Scientist: The binder covers a helical face of orotate phosphoribosyltransferase from a Planctomycetota bacterium, along with the loops beside it.

The target sequence is: MNDLREGLKACVHEGPVTLASGKVSDFYVDGRLLTLDAQGSLLVGQAVLERVKALGATAVAGPTTGACPIVSAAGVLAAQEGLPLRLVYVRSQAKGHGMEKAVEGPPLTAEDKVLFVEDVVTSGGSLARAVERLRADTPATVIGALCLLDRQAGGAAALAEIGVELHALATRSDLDPSFQPPN

The starting design, a 69-residue minibinder, is: MYKNVDKIYELLSEFMDEEEKEDFLAEIKYFEDKGASDERAKRYQKFLALDVLYEDPEAMEEFRRIYNQ

Computed backbone of the complex, before any changes:
């Protein structure tokens, strides 16, 4: 796999899929086929680091668990370039010791500019909640979000409601020519 | 602190497994403990409802009815 776009296409399962909720979906993407692959992880990390530099981010954050390999890949590449970058993830579950430390990683300061990352964004609810938790726990500024795939199912609008622009490496329209985005 | 949280929980609980239900209650407590405004806590619950009710338009309509009271 030598191309990020081709890697994303390989993550797509076309046809009806029964989700964990019991619902049937016509379009299913398993981003882990890309993020949990050595070459895929390299490509993803490079894309994230490019966005970090473009936006001037000082930290990368993502919700557990799908974003964690993405955050780590960016961190390894940043270290190879000597670029300072703080890595954090935001727990999405309160199991165990509750939510008192939702943000895991080095402390973030008011001078930190955070780029959120995610593998696949559908409704955007999970990513938006992670942003809100980071804002509740830290004084950092969230300057944007980047996903590998935006399913064009409301996620950009959800993030825009909280003042966060969603960038995407690909959209469902990019990968599925028959798809008609909702109004 | 947040009005209608019990009604929202009842609606969402039909679409959540046991782990998701525990997470809902813990997340409400988290924002209460942080002193979040009613508006932020209410918006957070909407984001959870988006994930839970995404594929069910009737349930989403009922959620919006409760949410906007």
């Amino acid at each position: 796999m030598n191309d990020l776009r081709e890697g994303l296409k390989a993550c797509v399962h076309e046809g009806p899929v029964t989700l964990a909720s019991g619902k049937v979906s016509d379009f299913y993407v398993d981003g882990r086929l890309l993020t949990l692959d050595a070459q895929g992880s390299l490509l993803v990390g490079q894309a994230v680091l490019e966005r970090v530099k473009a936006l001037g981010a000082t930290a990368v954050a993502g919700p557990t668990t799908g974003a964690c390999p993405i955050v780590s890949a960016a961190g390894v590449l940043a270290a190879q370039e000597g670029l300072p970058l703080r890595l954090v993830y935001v727990r999405s579950q309160a199991k165990g010791h509750g939510m008192e430390k939702a943000v895991e990683g080095p402390p973030l300061t008011a001078e930190d500019k955070v780029l959120f990352v995610e593998d696949v964004v559908t409704s955007g609810g999970s990513l938006a909640r992670a942003v809100e938790r980071l804002r509740a726990d830290t004084p950092a500024t969230v300057i944007g979000a980047l996903c590998l795939l935006d399913r064009q199912a409301g996620g950009a609008a959800a993030l825009a409601e909280i003042g966060v622009e969603l960038h995407a490496l690909a959209t469902r329209s990019d990968l599925d020519p028959s798809f008609q985005p909702p109004n | 602190m947040y009005k209608n949280v019990d009604k929202i929980y009842e609606l969402l609980s039909e679409f959540m497994d046991e782990e998701e239900k525990e997470d809902f209650l813990a997340e409400i407590k988290y924002f209460e403990d942080k002193g979040a405004s009613d508006e932020r806590a209410k918006r957070y619950q909407k984001f959870l409802a988006l994930d839970v009710l995404y594929e069910d338009p009737e349930a989403m309509e009922e959620f919006r009815r409760i949410y906007n009271q």

How do they meet?

Colleague: The binder's second and third helices lie against the target helix spanning G125 to D137, reaching the target's Q93 loop on one side and its E161 and I162 on the other. All structures and effects here come from comparing computed models, not from measurement. Each step edits the template, the best binder so far.

Scientist: First come Q45M and L48F, in helix 3. Q45 has no lasting target contact, and L48 rests on the target's R129. What do they do to binding?

Colleague: They strengthen predicted binding, and this becomes the template. F48 also rests on R129, while M45 stays clear. The binder's E27 trades its R129 salt bridge for a hydrogen bond to the target's A94 backbone, and its E19 and F31 lose contacts. The ring may cover the arginine better, but neither edit is isolated.

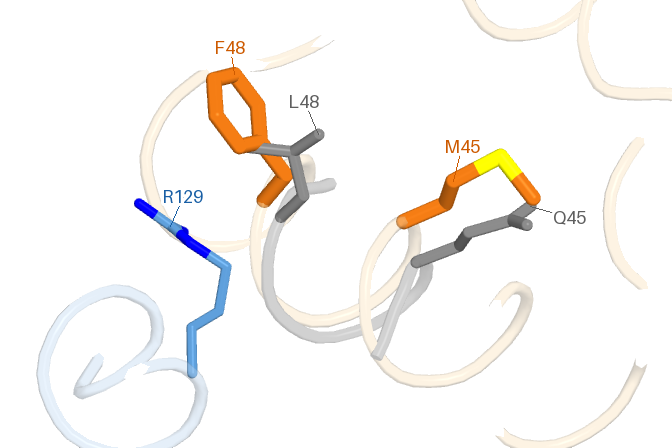
L48F and Q45M near the target's R129, with old side chains gray, new ones orange and target residues blue. Dashes in these pictures mark polar contacts in a single prediction; the description keeps to bonds found in a majority of the models.

Scientist: Y44 lies against the target's R129, and loop residue E55 grazes its V24 and S25. How would you describe the impact of Y44E with E55Y?

Colleague: Strongly negative, most likely. No reliable bound arrangement emerges, so there are no new contacts to read. Glutamate may be a poor cover for the hydrocarbon stem of R129, though E55Y could also be responsible.

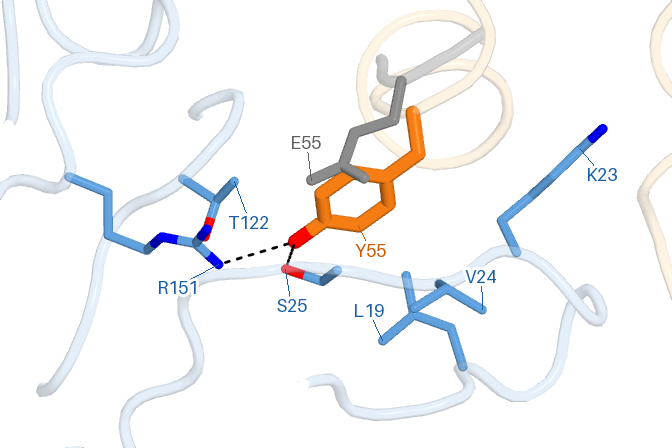
E55Y beside the target's K23, V24 and S25.

Scientist: In helix 3, F47 nestles among the target's G125, A128, R129, A158 and I162. D51 hydrogen-bonds to its S123 and the backbone of G125 and S126, and pairs with R129. Does the F47H, D51E variant bind more tightly?

Colleague: No, predicted binding is far weaker, with no dependable complex. Histidine brings polarity to a largely nonpolar pocket, and the longer glutamate may overshoot the backbone amides at the start of the target helix. Either could suffice.

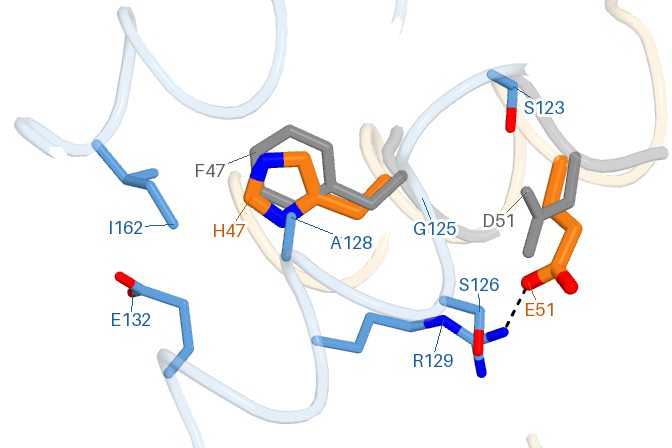
F47H and D51E with the target's S123, G125, S126, R129 and I162.

Scientist: R40 sits near the like charge of the target's R133, R43 forms a salt bridge with its E132, and L53 has no regular partner. With R40I, R43I and L53V, does the binder hold on as well as before?

Colleague: No, it is predicted to hold much less well, and its placement is uncertain. Isoleucine cannot replace the R43 salt bridge, which is one plausible cause.

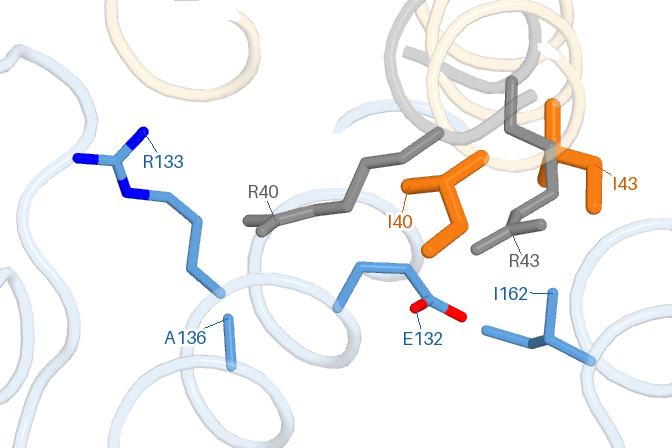
R40I and R43I near the target's E132 and R133.

Scientist: E27, in helix 2, bonds to the target's A94 backbone and pairs with its R133, while E55 skims V24 and S25. What do E27K and E55M do?

Colleague: They sharply weaken modelled binding, leaving no convincing fit. Lysine would face R133 with a like charge, which probably matters more than the peripheral edit.

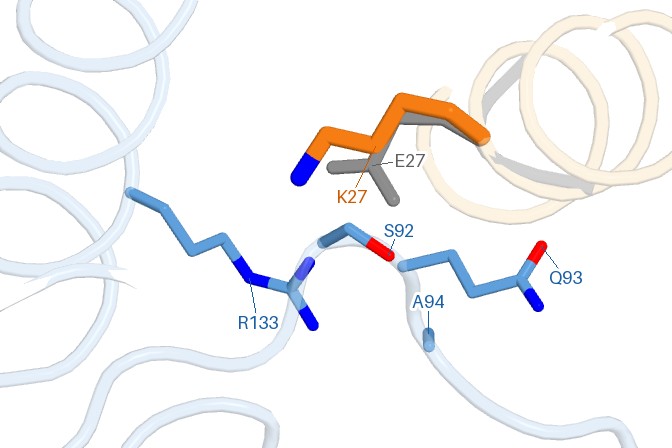
E27K, overlaid on the earlier design's pose, near the target's Q93, A94 and R133.

Scientist: D51 has its network with the target's S123, G125, S126 and R129, and L53 is free. What is the impact of D51S with L53Y?

Colleague: Very negative, most likely, as the binder finds no definite position. Serine is short and uncharged, so it presumably cannot serve both the helix start and R129. The tyrosine's share is unknown.

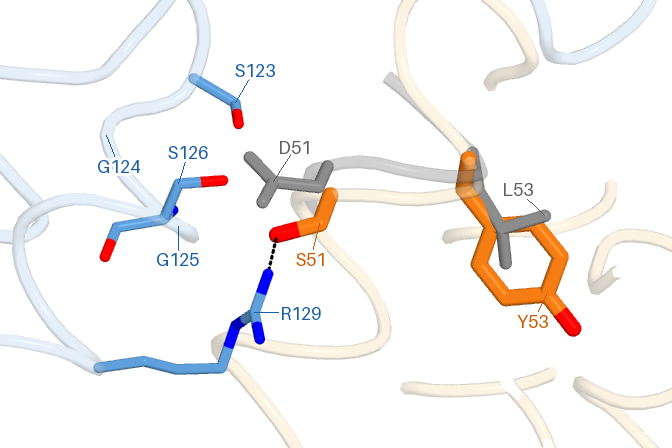
D51S and L53Y with the target's S123, G125, S126 and R129.

Scientist: K46 pairs with the target's E161, F47 fills its pocket, and V52 makes no lasting contact. Does K46A, F47I, V52I bind more tightly?

Colleague: No, binding is expected to be far weaker, and the complex is poorly defined. Alanine gives up a salt bridge, and branched isoleucine may not fill the space of a flat ring.

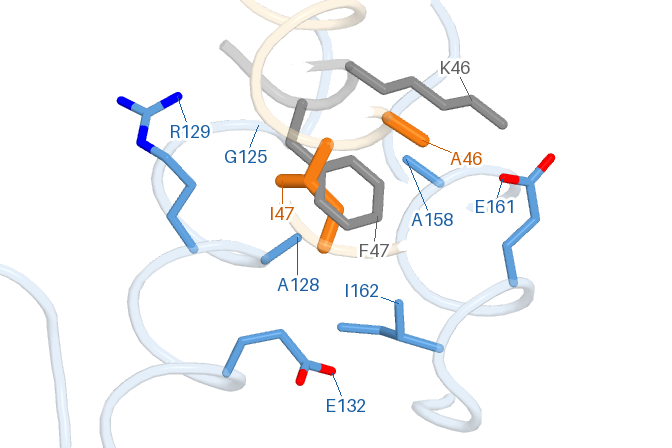
F47I and K46A with the target's A128, R129, A158, E161 and I162.

Scientist: M45 is clear of the target, and L50 just brushes its S123 and A158. Does M45Q with L50A hold on as well?

Colleague: No, far less well in the prediction, with no trustworthy docking. Such sparse contacts don't explain that. These side chains might support the binder's own fold.

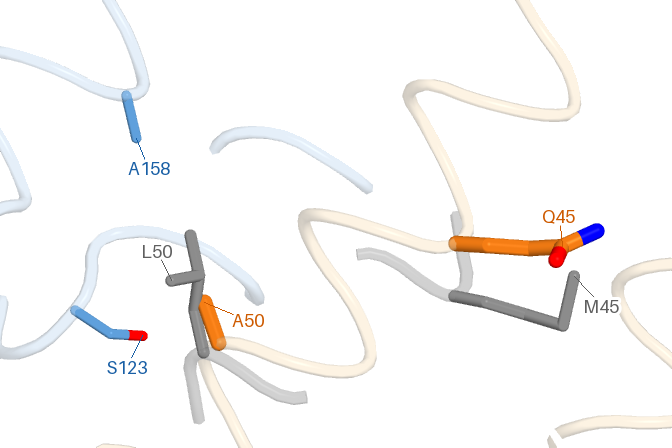
L50A and M45Q, with the target's S123 and A158.

Scientist: E22 grazes the target's Q93, and R40 is still near its R133. What do E22D and R40E do?

Colleague: They weaken predicted binding. Neither new residue keeps a contact, although the binder's K34 gains a salt bridge to the target's D137. Reversing the charge at 40 might seem helpful, but the target's acidic E132 is nearby too and may offset any benefit.

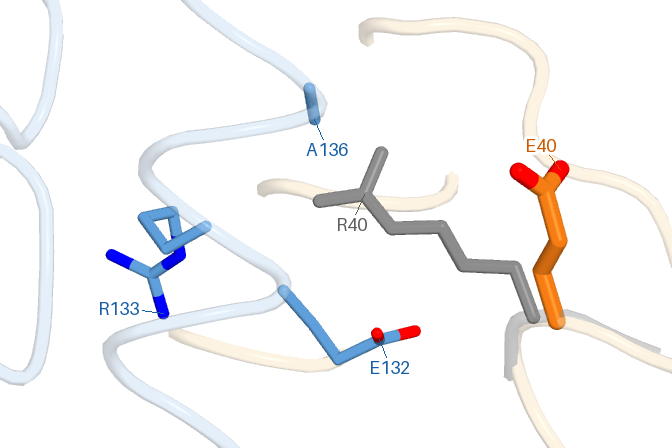
R40E near the target's E132, R133 and A136.

Scientist: How about E27K with Y44F? E27 engages the target's A94 and R133, and Y44 leans on its R129.

Colleague: Strongly negative, most likely, without a credible bound model. Y44F removes only a hydroxyl, and both E27K variants fare badly, so the charge reversal is the likelier cause.

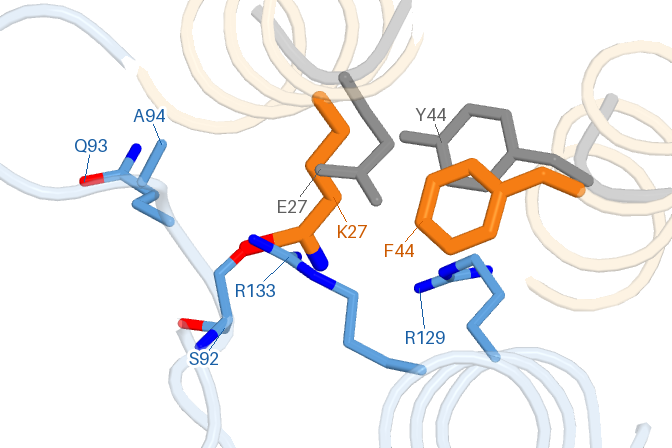
E27K and Y44F with the target's A94, R129 and R133.

Scientist: Take R40H with F47I, changing the arginine near the target's R133 and the ring in its pocket. Is binding tighter?

Colleague: No, it is predicted to be much weaker, and no clear placement emerges. F47I now fares badly with different companions, which suggests that being hydrophobic is not enough there.

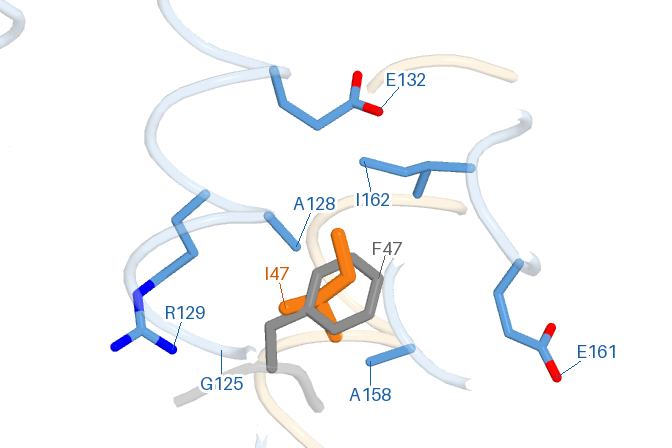
F47I among the target's G125, A128, R129, A158 and I162.

Scientist: R40 neighbours the target's R133, Y44 covers its R129, and loop residue Y54 touches its T122. With R40V, Y44V and Y54P, does the binder hold on as well?

Colleague: Yes, and even better by prediction, so this is the new template. V44 meets R129 and E132, V40 brushes E132, and P54 loses contact. The binder shifts: its E27 regains R129, Y30 reaches A102 and F31 meets E132, while the E27 bond to A94 and the D51 bond to G125 go. Smaller side chains may let it reseat, though no single edit can be credited.

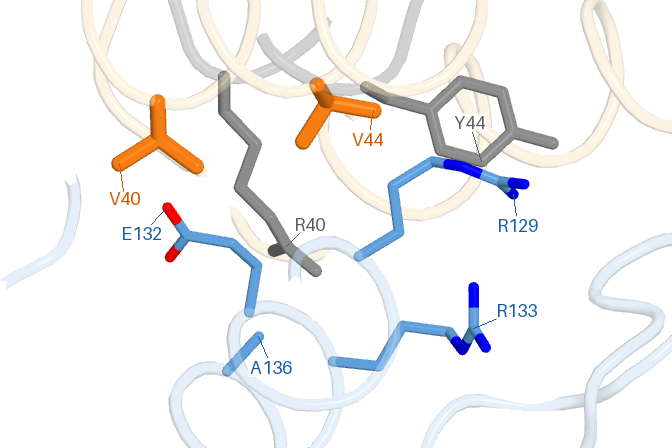
Y44V and R40V with the target's R129, E132 and R133.

Scientist: L11, in helix 1, has no target partner. Y30, in helix 2, lies on the target's A102 and R133 and hydrogen-bonds to its D137. What do L11Y and Y30F do?

Colleague: They strengthen modelled binding, and both carry forward. F30 gives up the hydrogen bond but adds the target's A136, while Y11 stays away. Nonpolar contact may matter more here than the hydroxyl, though Y11 could act through the fold.

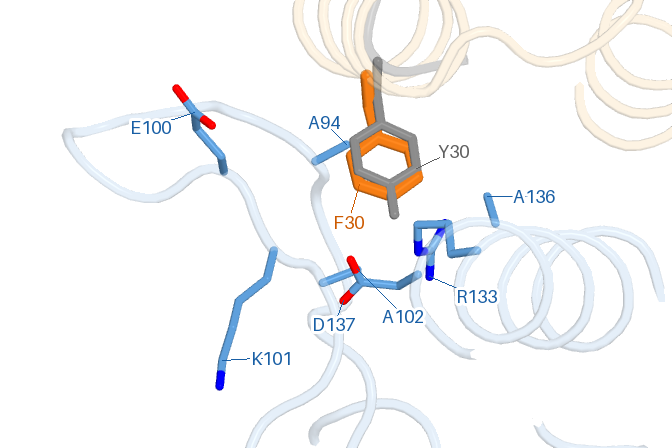
Y30F with the target's A102, R133, A136 and D137.

Scientist: K46 still pairs with the target's E161, and F47 spans the pocket from G125 to I162. What is the impact of K46A with F47L?

Colleague: Very negative, most likely. A46 loses the salt bridge, and L47 keeps G125, A128 and R129 but misses A158 and I162. The binder's E27 does gain packing against R133. Leucine seems too short to bridge the two target helices, though the lost charge may contribute.

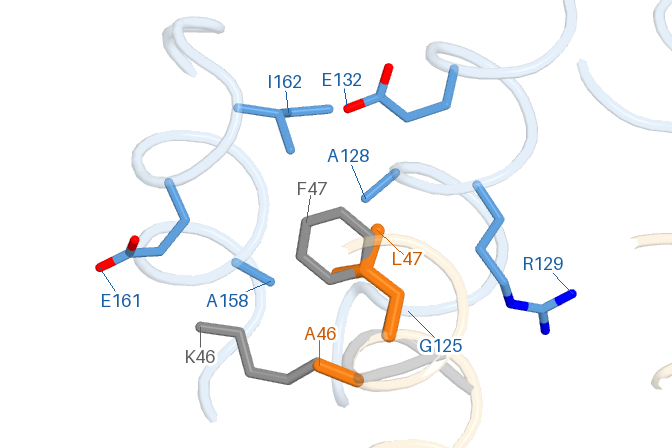
F47L and K46A with the target's A128, R129, A158, E161 and I162.

Scientist: K42 has no lasting contact, and F48 rests on the target's R129. Does K42R with F48S bind more tightly?

Colleague: Yes, it is predicted to, and it becomes the template. R42 stays clear and S48 only skims R129, but the binder's D23 now settles against Q93, and its E27 against M99 and R133. Less bulk may let helix 2 sit closer. Evidently the ring at 48 is dispensable here, which cautions against crediting it for the first step.

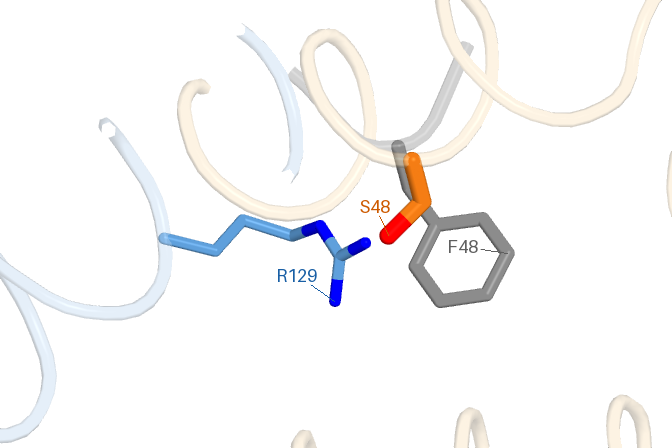
F48S beside the target's R129.

Scientist: F31 lies across the target's E132, R133 and A136, and F47 occupies its pocket, now touching E161 too. Does F31M with F47A hold on as well?

Colleague: No, it is expected to hold far less well, with no settled complex. Alanine would leave the pocket mostly empty, and losing the F31 ring may add to that.

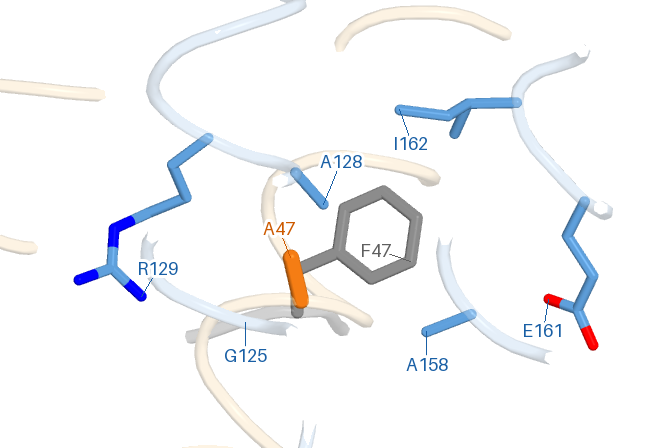
F47A with the target's G125, A128, R129, A158 and I162.

Scientist: Which design is best overall?

Colleague: The one carrying L11Y, Y30F, R40V, K42R, Y44V, Q45M, L48S and Y54P. Its predicted binding is far better than the start's, and its modelled interface is well defined.

Its sequence is: MYKNVDKIYEYLSEFMDEEEKEDFLAEIKFFEDKGASDEVARRVMKFSALDVLPEDPEAMEEFRRIYNQ

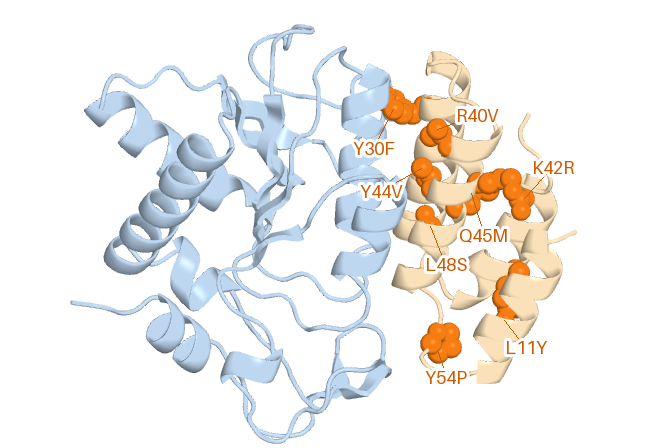
The final complex, with the target pale blue, the binder pale orange and side chains that differ from the start as orange spheres.

Scientist: So what does this target want from a binder?

Colleague: The predictions favor phenylalanine at binder position 47, bridging the target's A128 and R129 to its A158 and I162. They favor aspartate at 51 for the target's S123, S126 and R129, and glutamate at 27 for its R129 and R133. The binder's F30 and F31 give aromatic cover around the target's R133 and A136, while its K34, R43 and K46 supply positive charges for D137, E132 and E161. Compact side chains suit 40, 44 and 48 in the final pose.

They argue against replacing the ring at 47, lengthening or neutralizing D51, placing a positive charge at 27, or stripping the charges from 43 and 46. Trimming L50 also calls for caution. Because the edits always come in groups, each of these preferences is an inference, firmest at 47.